User: What chemical problem does this site on the DUF4136 domain-containing protein from Insolitispirillum peregrinum pose?

Reply: It mixes aromatic rings, which favor nonpolar partners, with charged groups, which are costly to bury unpaired. Structures and outcomes here are computed rather than measured, with every effect judged from a predicted interface.

User: The target is: MLRRVITGLAVLASSLLGACEDAPVSTVLYSSGQASTYLDYVASRGALLVEPLNNPFSVGQTWFSETLAGMVRNSISYRTLSTTGDERRAMETKFRLRFVFDPPDGYDPRQMCQGVAPAEHQTRDHLVVLAVFCNDGEMEAAVRGSVIYPNQPGDKQFEALINQMIRQMFAPPSPGGP

The starting 64-residue minibinder is: NEEEDEGRRSSMSEEEKERLKEFLRRKYEERKRRAEETDDEEERQRLQEMMEELEKMLEKVDRQ

The first trial makes binder changes Glu16→Asp and Lys60→Leu. Glu16 pairs with target Lys94, and Lys60 with target Gln34, Glu138 and Glu140. What happens?

Reply: Computed binding drops sharply. Shorter Asp16 misses Lys94, and uncharged Leu60 only grazes Gln34. Losing salt bridges at both positions probably explains it.

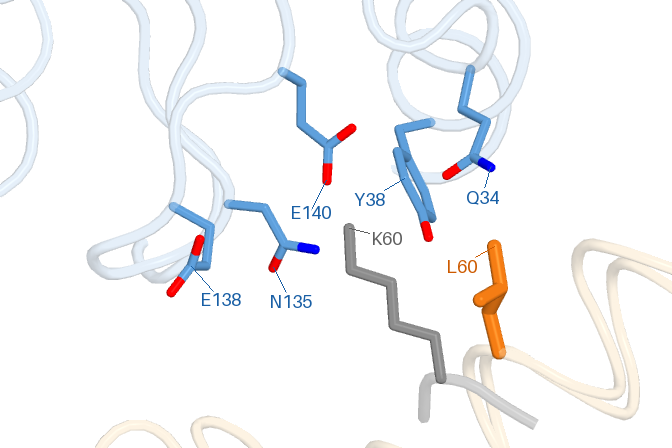
Lys60→Leu near target Gln34, Glu138 and Glu140, with the old side chain gray, the new orange and target residues blue. Each close-up shows one of several predicted models, with close polar atoms joined by dashes; the text counts only contacts that most of the models share.

User: Next come Glu16→Met, Leu20→Lys, Met57→Leu and Lys60→Arg. Leu20 rests on target Tyr38, Tyr41 and Phe95, and Met57 on target Gln34, Thr37 and Tyr38.

Reply: The set is predicted to be severely damaging, with no reliable placement of the binder. Charge among those rings is one plausible cause.

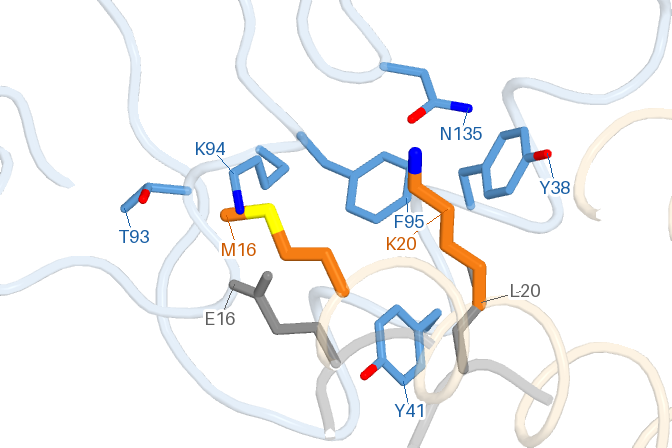
Leu20→Lys and Glu16→Met, overlaid on the earlier pose, near target Tyr38, Tyr41 and Lys94.

User: What about Leu20→Met with Phe23→Tyr? Phe23 lies against target Asp40 and Tyr41.

Reply: The pair underperforms badly in silico. Tyr23 keeps those neighbors while Met20 loses Tyr38, a modest shift that hardly explains the drop.

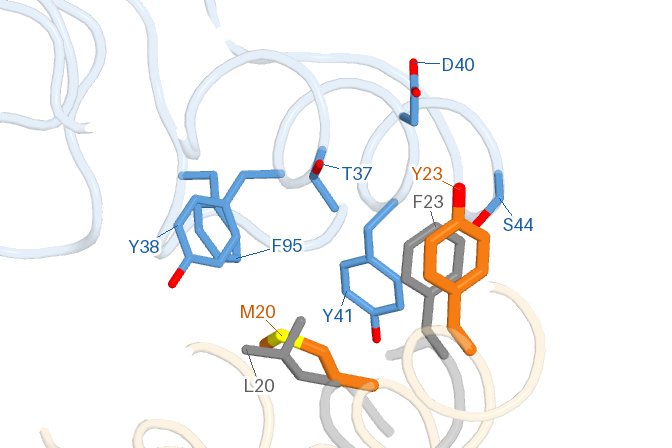
Phe23→Tyr and Leu20→Met near target Tyr38, Asp40 and Tyr41.

User: And Leu24→Phe with Gln64→Met? The originals merely brush target Thr37 and Asn135, respectively.

Reply: The modelled interface deteriorates. Both newcomers reach target Tyr38, and Phe24 also presses on Thr37, so added contact is no guarantee of improvement.

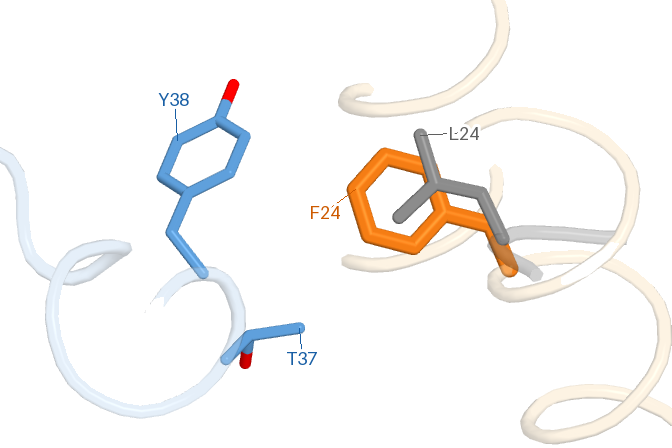
Leu24→Phe near target Thr37 and Tyr38.

User: How do Leu20→Phe and Met57→Leu fare, where both originals touch target Tyr38?

Reply: Computed binding goes far down. Phe20 loses target Phe95 and Leu57 loses Tyr38. Binder Glu53 and Lys60 also release target Gln34, and Lys60 leaves Glu138, suggesting that the new shapes unsettle nearby contacts.

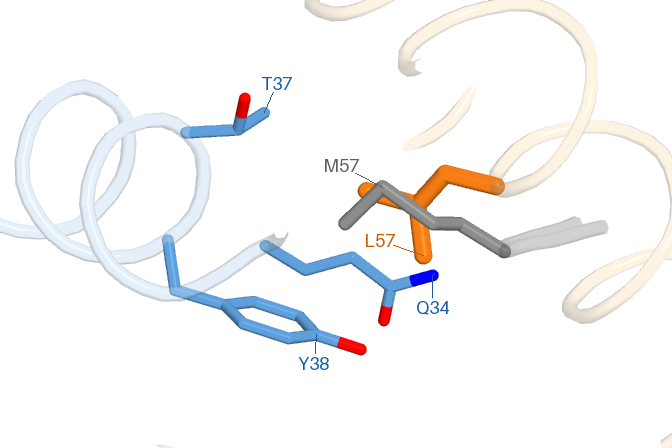
Met57→Leu near target Gln34, Thr37 and Tyr38.

User: Suppose Glu16→Tyr and Leu20→Trp put rings beside target Lys94 and the aromatic patch?

Reply: The modelled interface deteriorates greatly, and docking becomes uncertain. Crowding or the loss of Glu16's charge could be responsible.

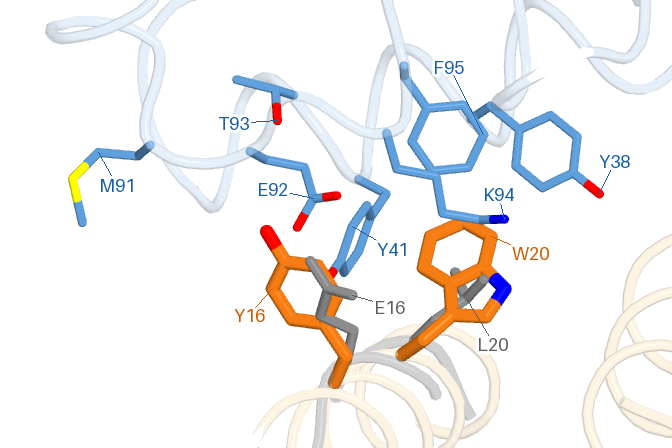
Leu20→Trp and Glu16→Tyr near target Tyr38, Tyr41 and Lys94.

User: Now Ser11→Asp, Phe23→His, Leu24→Gln and Gln64→Asn. Ser11's backbone hydrogen-bonds to target Lys94, and Phe23 covers Tyr41.

Reply: This variant falls far behind in silico, with no dependable pose. Polar side chains at 23 and 24 may weaken nonpolar packing.

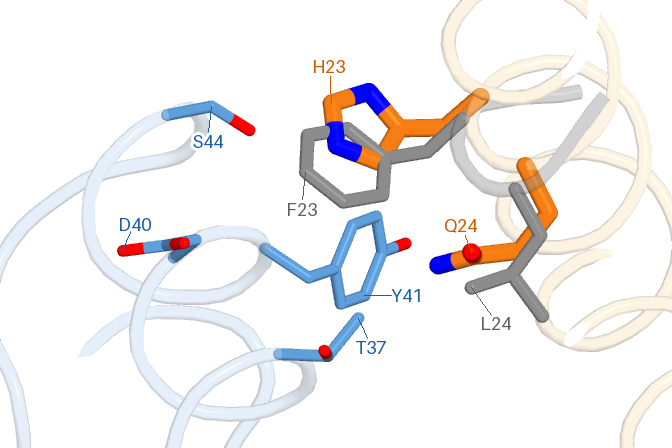
Phe23→His and Leu24→Gln, overlaid on the earlier pose, near target Thr37, Asp40 and Tyr41.

User: What of Met12→Tyr, Glu42→Arg, Arg46→Phe and Lys60→Arg? Met12 skims target Lys94, Lys60 bridges Glu138 and Glu140, and the others lack steady partners.

Reply: Computed binding goes up, making this the parent sequence. Tyr12 lies against Lys94 and hydrogen-bonds to target Asn135, while Phe46 meets target Pro173, Ser174 and Pro175. Arg60 preserves lysine's contacts, and Arg42 has no stable partner. Rings suit proline and lysine's hydrocarbon stem, which may explain the gain, though no change is isolated.

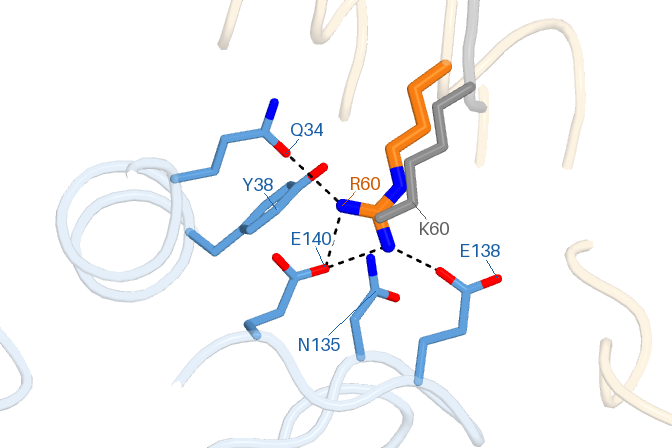
Lys60→Arg near target Gln34, Glu138 and Glu140.

User: On that parent, consider Arg19→Tyr, Glu49→Phe, Glu53→Asn and Arg60→Ile. Arg19 pairs with target Glu92, Glu53 with Gln34, and Arg60 with Gln34 and the glutamates. Glu49 has no regular contact.

Reply: These are predicted to be highly damaging, leaving the binder's position unresolved. Removing both arginines' salt bridges is a likely contributor.

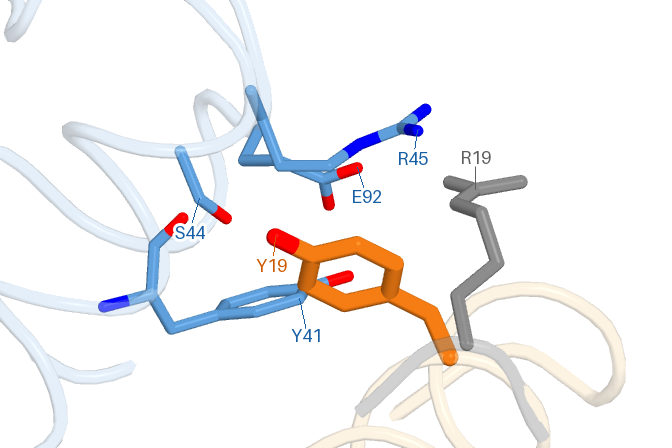
Arg19→Tyr, overlaid on the earlier pose, near target Tyr41, Arg45 and Glu92.

User: And Met50→Gln with Glu53→Met? Met50 has no lasting contact, while Glu53 hydrogen-bonds to target Gln34.

Reply: The modelled interface improves, and this becomes the parent sequence. Met53 packs against Gln34, and Gln50 lightly touches target Pro173. Packing may serve better than a hydrogen bond here, but either change could be responsible.

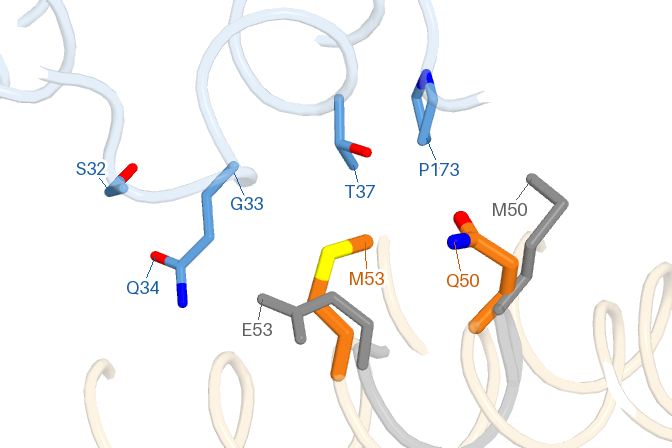
Glu53→Met and Met50→Gln near target Gln34 and Pro173.

User: What about Glu16→Gln and Arg19→Tyr? The originals pair with target Lys94 and Glu92, but sit near like charges, Glu92 and Arg45 respectively.

Reply: They underperform in silico. Gln16 hydrogen-bonds to Glu92, Tyr19 rests on target Tyr41 and Arg45, and binder Tyr12 loses its bond to Asn135. The salt bridges seem worth the nearby repulsion.

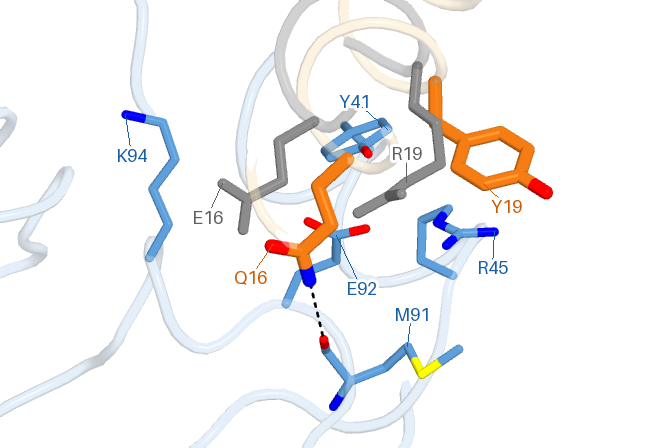
Arg19→Tyr and Glu16→Gln near target Arg45, Glu92 and Lys94.

User: Next are Ser11→Gly, Leu20→Met, Phe23→Met and Leu24→Arg. In this parent Ser11 bonds to target Lys94 and Asp136, Leu20 and Phe23 share Tyr41, and Leu24 grazes Thr37.

Reply: Computed binding plunges, and no trustworthy arrangement emerges. A looser loop and more flexible packing residues might both contribute.

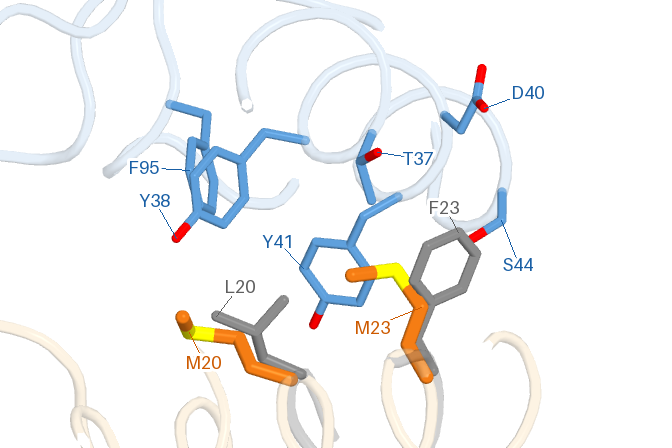
Leu20→Met and Phe23→Met, overlaid on the earlier pose, near target Tyr38, Asp40 and Tyr41.

User: How about Tyr12→Ile and Arg19→Phe? Tyr12 holds target Lys94 and Asn135, and Arg19 touches Glu92 and Arg45.

Reply: The modelled interface deteriorates markedly. Ile12 finds no steady partner, Phe19 contacts Tyr41 and Arg45, and binder Glu16 loses its bridge to Lys94. Although binder Gln64 now bonds to Lys94, the lost polar contacts apparently matter more.

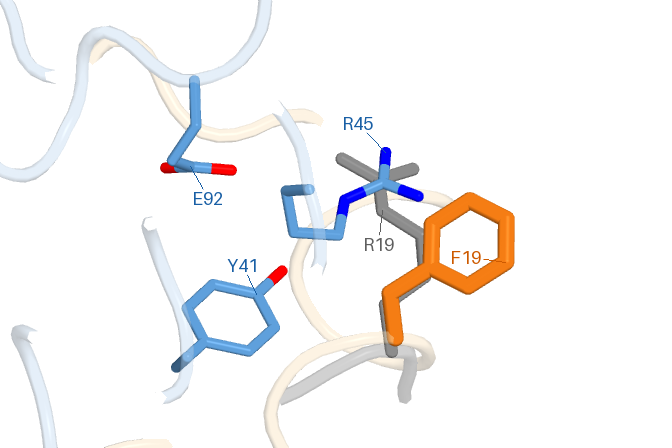
Arg19→Phe near target Tyr41, Arg45 and Glu92.

User: Then Tyr12→Trp, Glu16→Asp, Leu20→Lys and Leu24→Pro? The old residues span target Lys94, Asn135 and the helix bearing Tyr38.

Reply: The predicted damage is severe, with no convincing pose. Proline can disrupt a helix, and Asp16 and Lys20 both appeared in earlier poor variants, so blame remains uncertain.

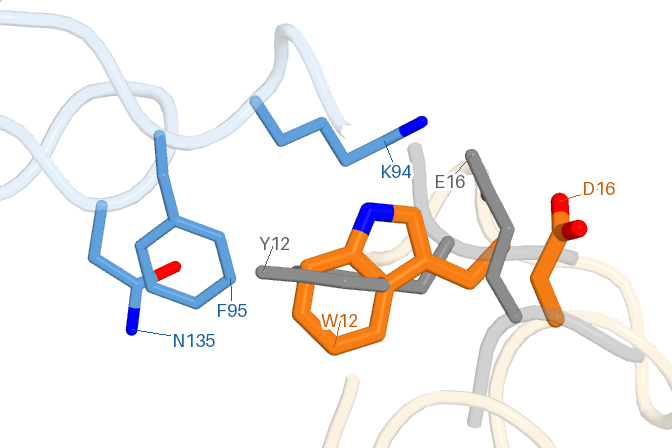
Tyr12→Trp and Glu16→Asp, overlaid on the earlier pose, near target Lys94 and Asn135.

User: And Leu20→Glu with Phe46→Leu, where the originals cover the target's tyrosines and prolines, respectively?

Reply: Computed binding falls steeply, and the binder cannot be placed with confidence. Burying a carboxylate may be costly, as may losing the ring.

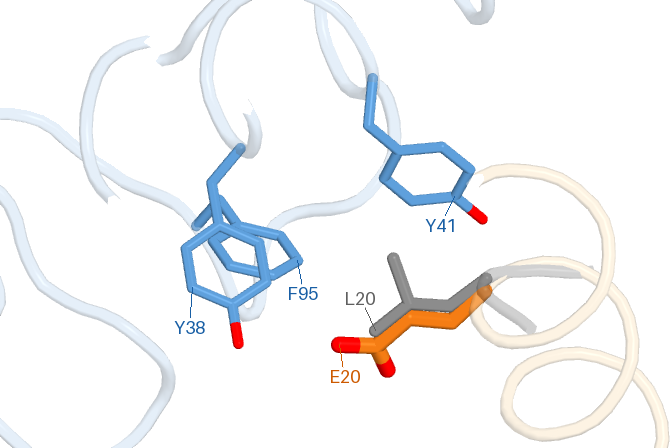
Leu20→Glu, overlaid on the earlier pose, near target Tyr38, Tyr41 and Phe95.

User: What about Glu16→Ser, Arg19→Lys, Leu20→Met and Leu24→Ile? The originals meet target Lys94, Glu92, the tyrosines and, faintly, Thr37.

Reply: The combination underperforms in silico. Ser16's backbone bonds to target Tyr41, Met20 adds Lys94 and Phe95, and Ile24 loses contact. Lys19 stays near Arg45 without pairing with Glu92. Extra packing seemingly cannot replace the salt bridges at 16 and 19.

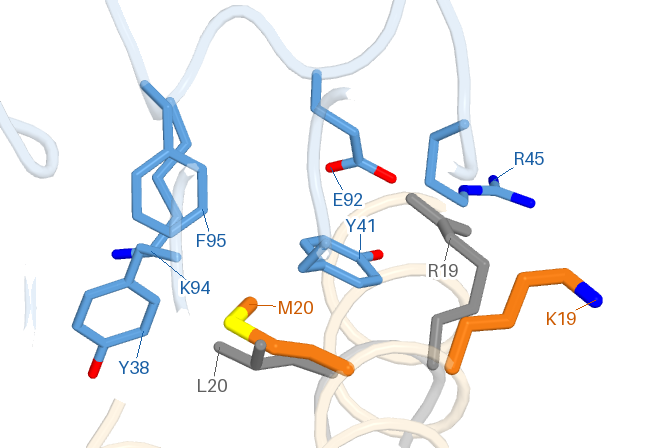
Leu20→Met and Arg19→Lys near target Tyr41, Arg45, Glu92 and Phe95.

User: How do Phe46→Ile and Met57→Asn fare? Phe46 spans target Pro173 to Pro175, and Met57 touches Gln34, Thr37 and Tyr38.

Reply: The modelled interface deteriorates substantially. Ile46 loses Pro173. Asn57 hydrogen-bonds to Gln34 and Tyr38 but leaves Thr37, while binder Met53 and Arg60 lose their hold on Gln34. Both replacements may be too short.

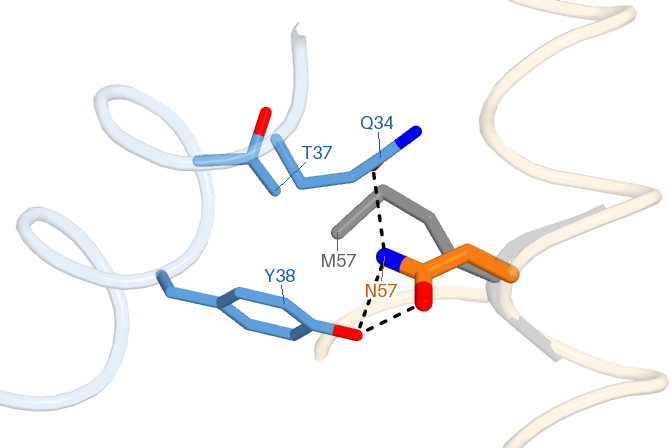
Met57→Asn near target Gln34, Thr37 and Tyr38.

User: Which design comes out best, and what does this target want?

Reply: The best carries Met12→Tyr, Glu42→Arg, Arg46→Phe, Met50→Gln, Glu53→Met and Lys60→Arg, and has a confidently predicted interface.

Its sequence is: NEEEDEGRRSSYSEEEKERLKEFLRRKYEERKRRAEETDDERERQFLQEQMEMLEKMLERVDRQ

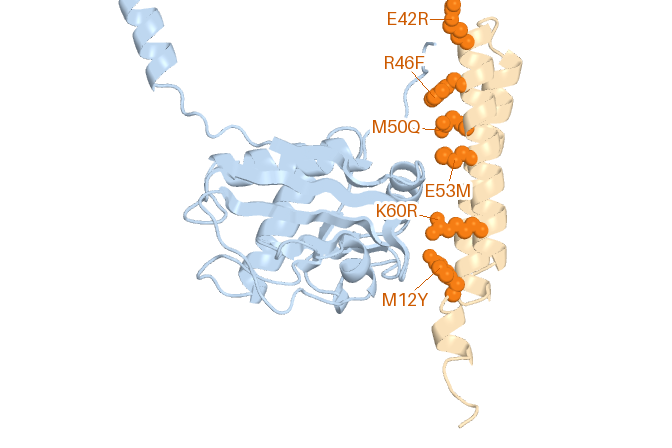
The final complex, with the target pale blue, the binder pale orange and changed side chains as orange spheres.

The predictions favor a nonpolar center: binder Leu20 and Phe23 against the target's tyrosines, with Met53 and Met57 around target Gln34. They favor aromatic rings at 12, beside target Lys94 and Asn135, and at 46, over the target's prolines.

Around these, they favor binder Ser11 bonding to target Lys94 and Asp136, Glu16 pairing with Lys94, Arg19 with Glu92, and a long positive side chain at 60 with Glu138 and Glu140.

They argue against charge or large rings at 20, shorter side chains at 46 and 57, and trading salt bridges for packing. Because changes always came in groups, each single-position preference remains an inference.